Antibody Fv mutants against a bacterial cupin

The target is a bacterial Cupin type-2 domain-containing protein: MKKYLTAIAFASTLSSFYSVAQQGNVSVNTLVKTTNSWDGSSLPAYPSGTPEITILDINIPAGTTLPLHIHPVINAGVVIKGQLKVTKPSGEVLMLNAGDPIVELVNQVHTGKALGEEDVRIIVFYAGEKGKAITVKKQ

The starting Fv, with heavy (HC) and light (LC) chains each numbered sequentially: VH: QITLKESGPTLVKPTQTLTLTCTFSGFSLSTEGGVDSWIRQPPGKALEWLASIFPEDPKLYNPSLKSRLTVTKDTSKNQVVLTMTNMDPVDTATYYCARNTGSRKNYWGQGTLVTVSS VL: DIQMTQSPSSLSTSVGDRVTITCRASQDVNNNLAWYQQKPGKAPKLLIYDATKLQSGVASRFSGSGSGTDFTFTISSLQPEDVATYFCQQYATFSSTFGQGTKLEIK

This is the structural model for those sequences.
Amino acid sequence: MKKYLTAIAFASTLSSFYSVAQQGNVSVNTLVKTTNSWDGSSLPAYPSGTPEITILDINIPAGTTLPLHIHPVINAGVVIKGQLKVTKPSGEVLMLNAGDPIVELVNQVHTGKALGEEDVRIIVFYAGEKGKAITVKKQ
Amino acid sequence: QITLKESGPTLVKPTQTLTLTCTFSGFSLSTEGGVDSWIRQPPGKALEWLASIFPEDPKLYNPSLKSRLTVTKDTSKNQVVLTMTNMDPVDTATYYCARNTGSRKNYWGQGTLVTVSS
Amino acid sequence: DIQMTQSPSSLSTSVGDRVTITCRASQDVNNNLAWYQQKPGKAPKLLIYDATKLQSGVASRFSGSGSGTDFTFTISSLQPEDVATYFCQQYATFSSTFGQGTKLEIK
């Protein structure tokens, strides 16, 4: 705390370089625990081949609609920023805000749109298999 | 109340291009999204899905007909449009437009019979 | 392309009877299956979506079950107004297909 003595006559008995001891207990909040995708469809079994995990940090510019796509593998994510709308062929939608989890559709066509004026940032985990795609886009 | 209305020619000659329009009433496409589809039914036969368009323009087409089909959305006119090229007598059918919304509502137009003959 | 095989092709039964119609998909469609009712000269009406979910405004005597490749549509107690043709539809991947239909009549 020698630096602080020079800081100030500043107000000495104490301020900014005071040790902020961050002492937190471990806390655990379950965001999702399910055997189903968000639409109530059953998740497939985990693949039996060589596992390959992919984690994507995806930024979707505000107002952008993603191409129609399919994920052939189990995938789940958490929205970090912005608001995401996911639409499937039945017209059902899922609305996600920052902090919201998604267990995404597997082998079902869908799209997403970044709503509002913010970009959407989402971290997505794919429980895949070596040699298999994690996303198939409509050409 | 929401309604869908198919419009276009009822008689088309072989090789011509068919253009059908689905006009929505009771809401605005610019403010309400949904998945819009074209489905046809030959007389006495099963329904056949042709195309779908998702809220922000992504599209799907029946793969056996994809080279002949185009679906577009015009939000300023409150319309979804189907174009089908190189018409043949086997394409004679009632053509429907349909809409699925995110609030679990499903809407169909009344259908329009299109006859393809010389 | 996913083929939908619907059974039976026609059915005649009495008011109050339980009716069962089946659909089989050539590939796993998970829950991406709908059931429609179509009366002569009318557009189809959606009854069941995502295999088991009752559409808004549809009578509770209609139900759907199954997942994957084998699906069942049930009318718990047949009413006179239920005379129609019934279709299944899959909408799983990048395409959609309908079953050939089941014509339901009252004996």

All structures and binding effects here come from computation, not from measurement.

1. What does HC L60→F + LC N30→S do to the starting design, the first reference? Result: The modelled interaction gets much weaker. In the reference, HC L60 lies against target L68, V109 and K138, and LC N30 hydrogen-bonds to the target S42 backbone. The mutant cannot be placed reliably, so crowding by the ring is only a possibility.

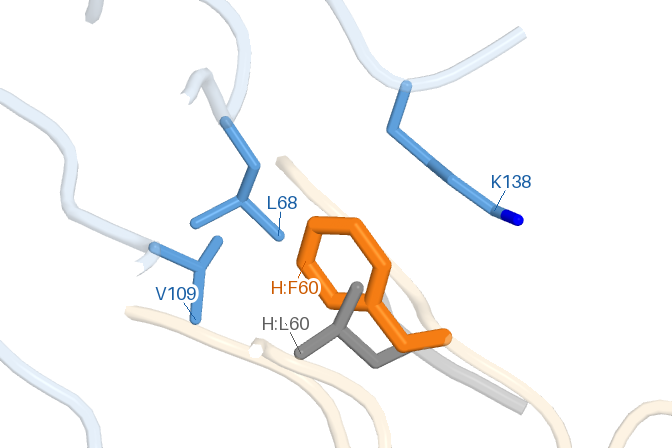
HC L60→F laid onto the reference pose near target L68, V109 and K138, with the old side chain gray, the new one orange and target residues blue. Here and below, any dashes link polar atoms that lie close in one sampled model; the text follows the consensus of the predictions, so the two can differ.

2. How does LC N31→H + LC F94→D fare? Result: It is predicted to improve binding greatly and becomes the reference. LC N31 touched only target S41, whereas the larger histidine also reaches D39 and G40. LC D94 trades broad aromatic packing for a salt bridge with target K138. Either mutation could supply the gain.

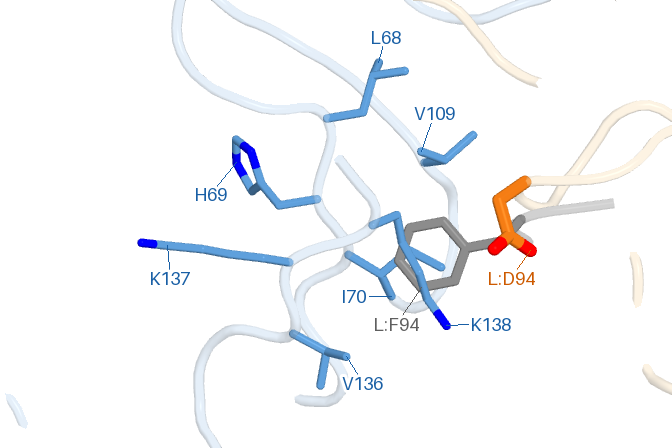
LC F94→D beside target H69, I70, V109 and K138.

3. Does HC S30→A + LC T93→S matter? Result: Predicted binding is about unchanged, and the reference stays. HC position 30 has no lasting target contact either way, and LC position 93 still only grazes target P89 and V109.

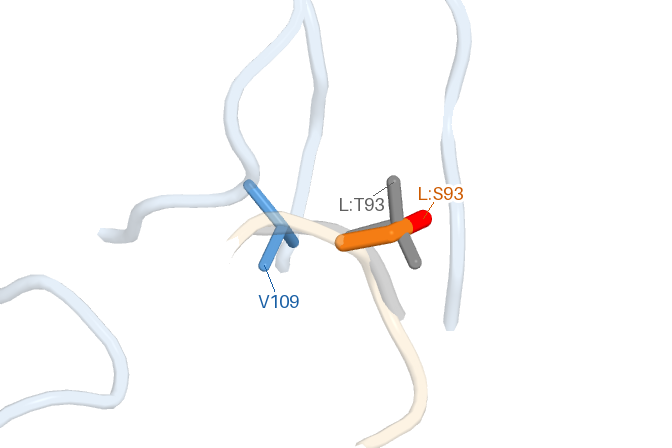
LC T93→S near target V109.

4. What follows from HC K59→Y + LC Y91→K? Result: The pair is expected to hurt badly. HC position 59 remains peripheral, while LC K91 loses the tyrosine's packing against target S90. Placing a charge beside this uncharged loop may add to the cost.

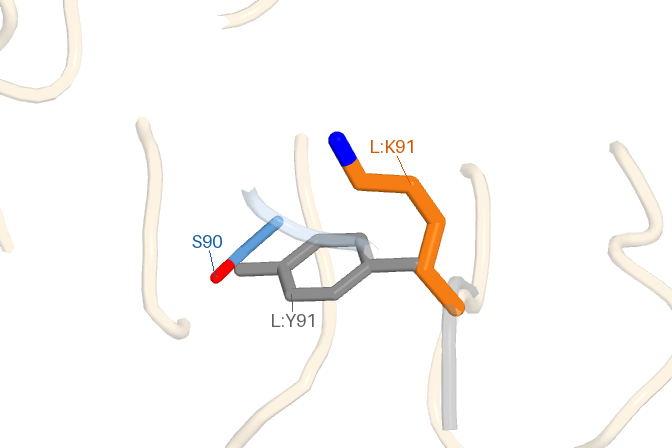
LC Y91→K next to target S90.

5. How does HC V35→I + LC D94→N compare with the reference? Result: Modelled binding is far weaker, with no dependable placement. HC V35 had rested on target P89 and G91, where extra bulk may not fit. Neutral asparagine also cannot keep the salt bridge from LC D94 to target K138.

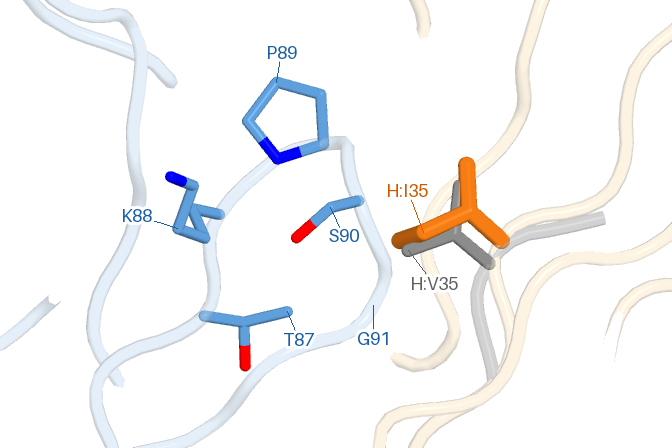
HC V35→I beside target P89, S90 and G91.

6. What happens with HC K59→S + LC T93→L? Result: It is predicted to impair binding severely. HC position 59 stays marginal. Unlike threonine, LC L93 presses against target I70 and N107, and it takes over the backbone hydrogen bond to target V109 from LC A92. This suggests an unfavorable shift of the binder loop.

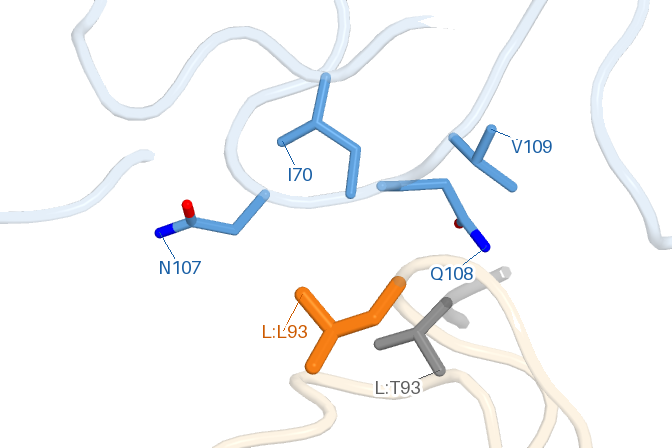
LC T93→L among target I70, N107, Q108 and V109.

7. Does HC E56→Q + LC N30→L help or hurt? Result: It is expected to hurt greatly. HC Q56 still touches target T65 and K113 but loses the salt bridge to K85 and hydrogen bonds to T65 and T87. LC L30 gains contact with target Q108 but drops the bond to the S42 backbone. Packing seems a poor substitute for these polar links.

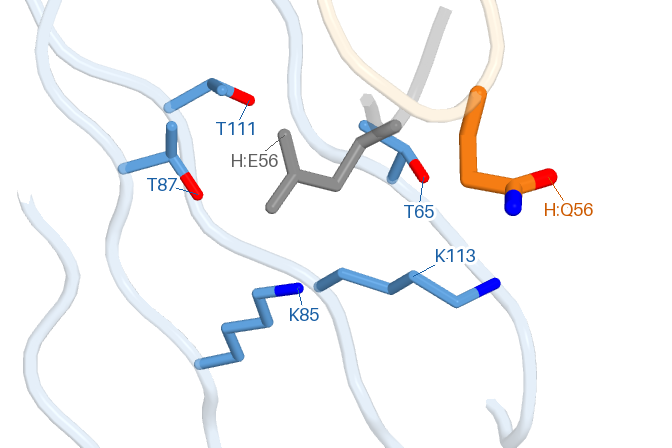
HC E56→Q with target T65, K85, T87 and K113.

8. What is the effect of HC F54→V + LC Y91→L? Result: The modelled interaction gets weaker. HC F54 spans target L68, T87, K88, P89 and T111, but valine reaches only the first two. LC L91 still meets target S90. Reduced coverage, along with lost hydrogen bonds to target S42 and V109, may explain the decline.

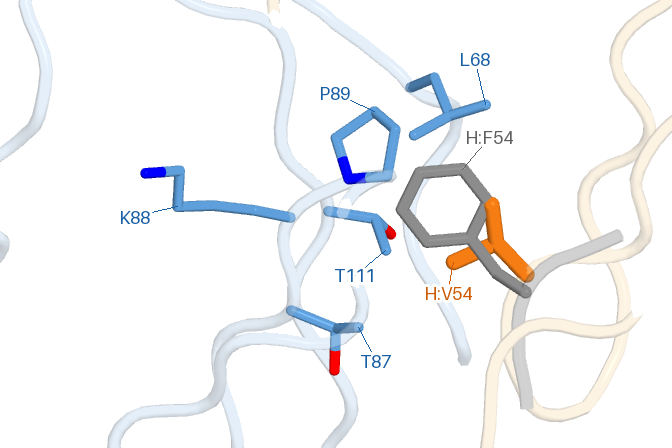
HC F54→V facing target L68, T87, K88, P89 and T111.

9. How does HC V35→W + HC E56→Q turn out? Result: Predicted binding falls steeply, and no trustworthy complex emerges. Tryptophan may be too large for the valine's place against target P89 and G91, and glutamine lacks the charge that paired with target K85.

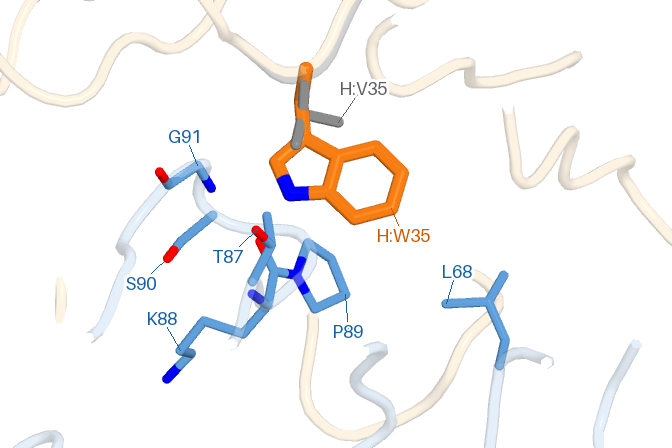
HC V35→W laid onto the reference pose near target P89 and G91.

10. What does HC R104→Q + LC H31→N do? Result: The modelled interaction gets far weaker. HC Q104 still touches target E92, though without a complementary charge. LC N31 keeps target S41 but gives up D39 and G40. Both losses could contribute.

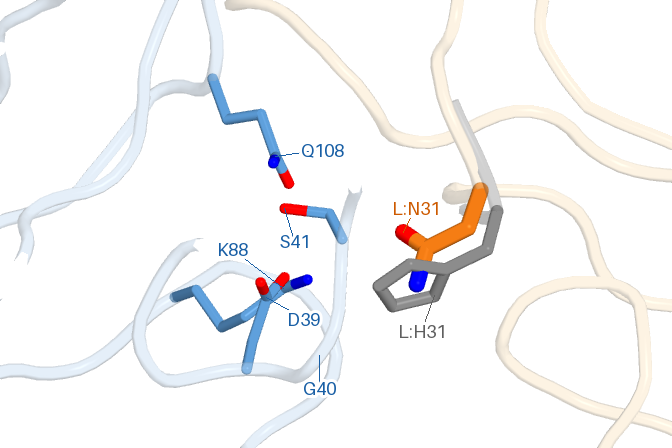
LC H31→N beside target D39, G40 and S41.

11. Where does HC P58→D + HC R104→K lead? Result: A large loss of binding is predicted. HC D58 hydrogen-bonds to target T111 but leaves T65, and nearby HC E56 loses its salt bridge to target K85. HC K104 no longer holds target E92, suggesting that charge alone cannot replace arginine's reach.

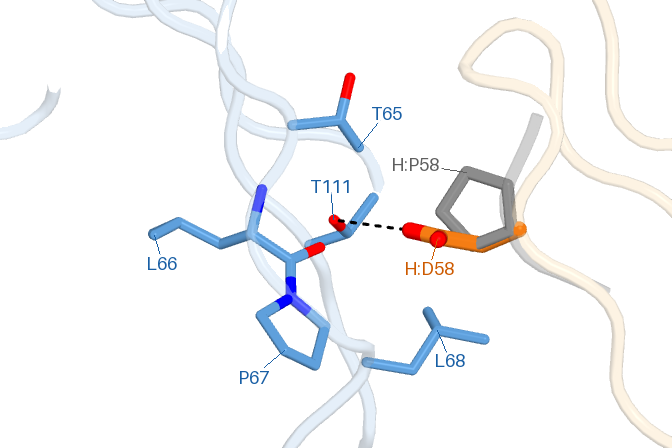
HC P58→D near target T65, L68 and T111.

12. What about LC H31→N + LC Y91→D? Result: This mutant is predicted to impair binding. LC N31 again lets go of target D39 and G40, and LC D91 only brushes target S90, where tyrosine had packed. A new hydrogen bond from HC N100 to the target S90 backbone apparently does not compensate.

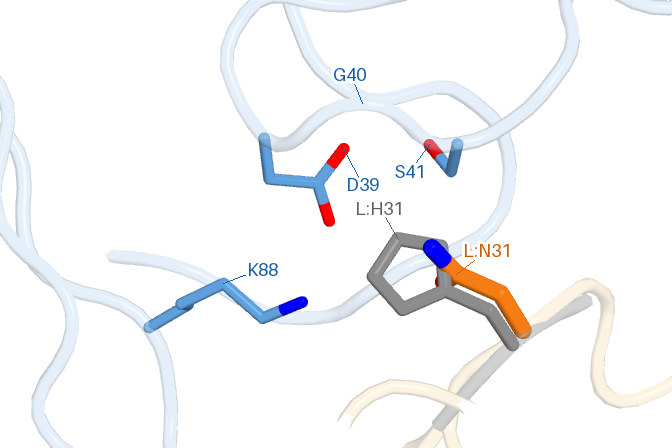
LC H31→N with target D39, G40, S41 and K88.

13. How does HC F54→Y + LC Y91→N perform? Result: Modelled binding weakens. HC Y54 keeps the phenylalanine's contacts, while LC N91 moves from target S90 to P89 and hydrogen-bonds to its backbone. The contacts offer no clear explanation, though a polar hydroxyl at HC position 54 or the missing ring at LC position 91 could be costly.

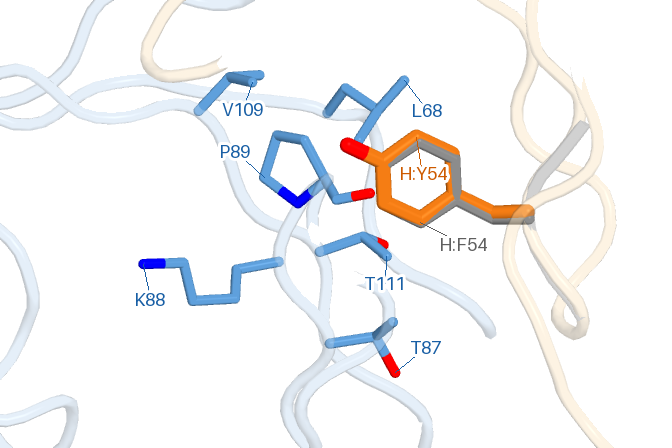
HC F54→Y against target L68, T87, P89 and T111.

14. What comes of HC K59→M + LC T93→L? Result: It is expected to hurt severely. HC M59, like lysine, scarcely reaches the target. LC L93 forms backbone hydrogen bonds with target N107 and V109, and LC A92 again loses its own. The resemblance to mutant 6 casts suspicion on leucine, although both mutants also remove HC K59.

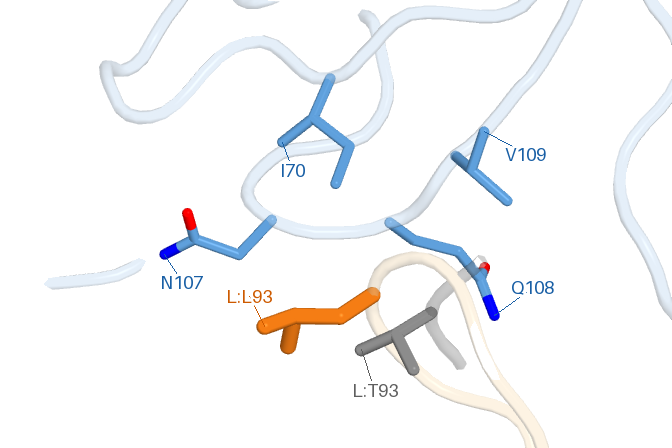
LC T93→L alongside target N107 and V109.

15. Does HC G102→P + LC D94→F help or hurt? Result: It is expected to help and becomes the reference. HC P102 exchanges a backbone hydrogen bond with target G91 for packing against V93, and may stiffen its own loop. LC F94 gives up the salt bridge but covers target L68, H69, I70, V109 and V136 through K138, a surface with several hydrophobic side chains. This hints, without proof, that histidine drove the gain in mutant 2.

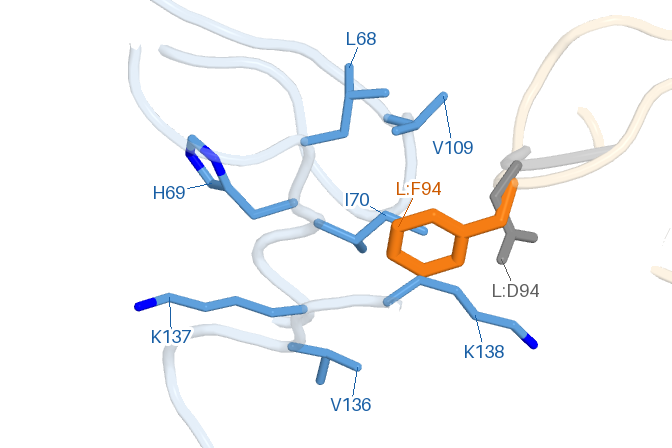
LC D94→F among target L68, I70, V109, V136 and K138.

16. What does HC F54→I + HC R104→L change? Result: The modelled interaction gets much weaker. HC I54 holds none of the ring's contacts, and HC L104 touches target S90 and E92 without the salt bridge that arginine makes to E92 in the reference. The binder shifts on the target, plausibly because two anchors are lost together.

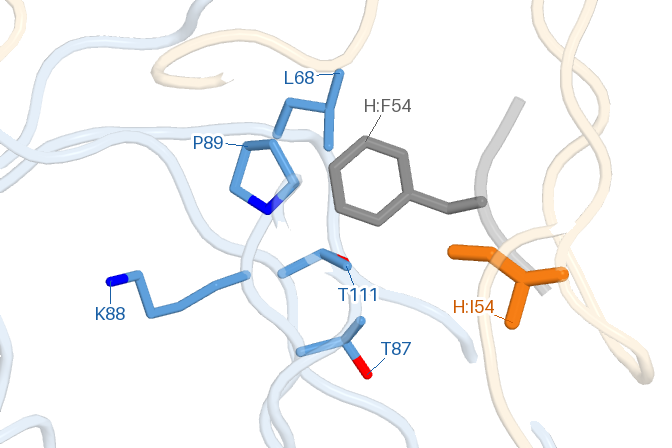
HC F54→I near target L68, T87, P89 and T111.

17. How does HC P55→H + HC E56→D fare? Result: It is predicted to improve binding and becomes the reference. HC H55 leaves target T87 and only skims K85. The shorter HC D56 loses the hydrogen bond to target T87 but forms salt bridges with both K85 and K113. That pairing may explain the gain, though neither mutation is tested alone.

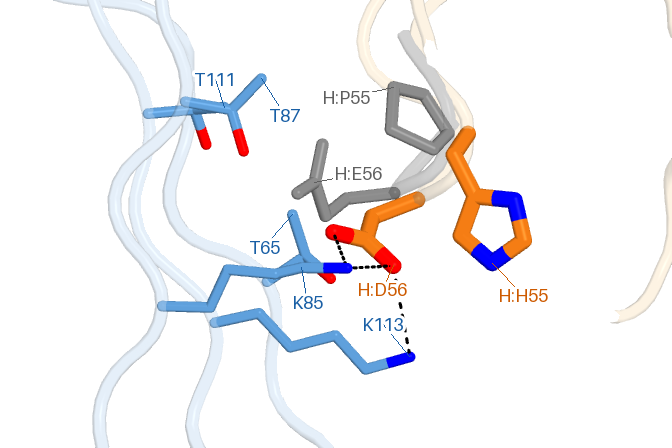
HC P55→H + HC E56→D with target K85, T87 and K113.

The best design overall is mutant 17, with far stronger predicted binding than the start. It carries HC P55→H + HC E56→D + HC G102→P + LC N31→H, with LC position 94 back at phenylalanine: VH: QITLKESGPTLVKPTQTLTLTCTFSGFSLSTEGGVDSWIRQPPGKALEWLASIFHDDPKLYNPSLKSRLTVTKDTSKNQVVLTMTNMDPVDTATYYCARNTPSRKNYWGQGTLVTVSS VL: DIQMTQSPSSLSTSVGDRVTITCRASQDVNHNLAWYQQKPGKAPKLLIYDATKLQSGVASRFSGSGSGTDFTFTISSLQPEDVATYFCQQYATFSSTFGQGTKLEIK

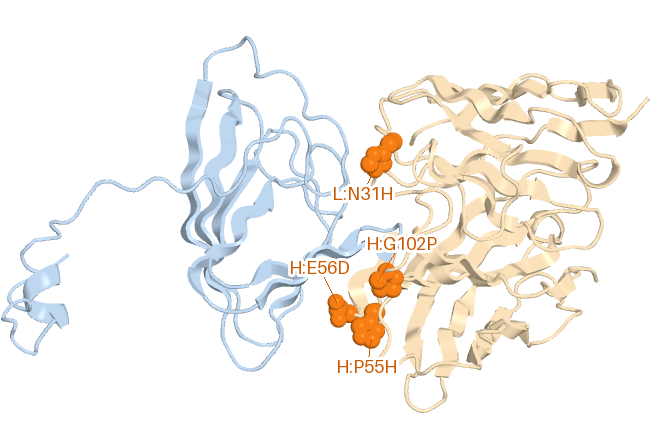
The final complex, with the target pale blue, the binder pale orange and side chains that differ from the start as orange spheres.

What does this target want from a binder? Because mutations come in pairs, each position's role is an inference. The predictions favor aromatic rings at HC F54, over target L68 and P89, at LC F94, over target I70 and V109, and at LC Y91, beside target S90. They favor complementary charges, with HC D56 between target K85 and K113 and HC R104 at target E92. LC H31 suits the target loop from D39 to S41, while compact nonpolar residues suit HC positions 35, 58 and 102.

The predictions disfavor mutants that enlarge HC V35, replace HC F54 or LC Y91, or neutralize HC position 56 or 104. They also disfavor those with leucine at LC position 93, where added contacts come with the loss of the backbone hydrogen bond between LC A92 and target V109.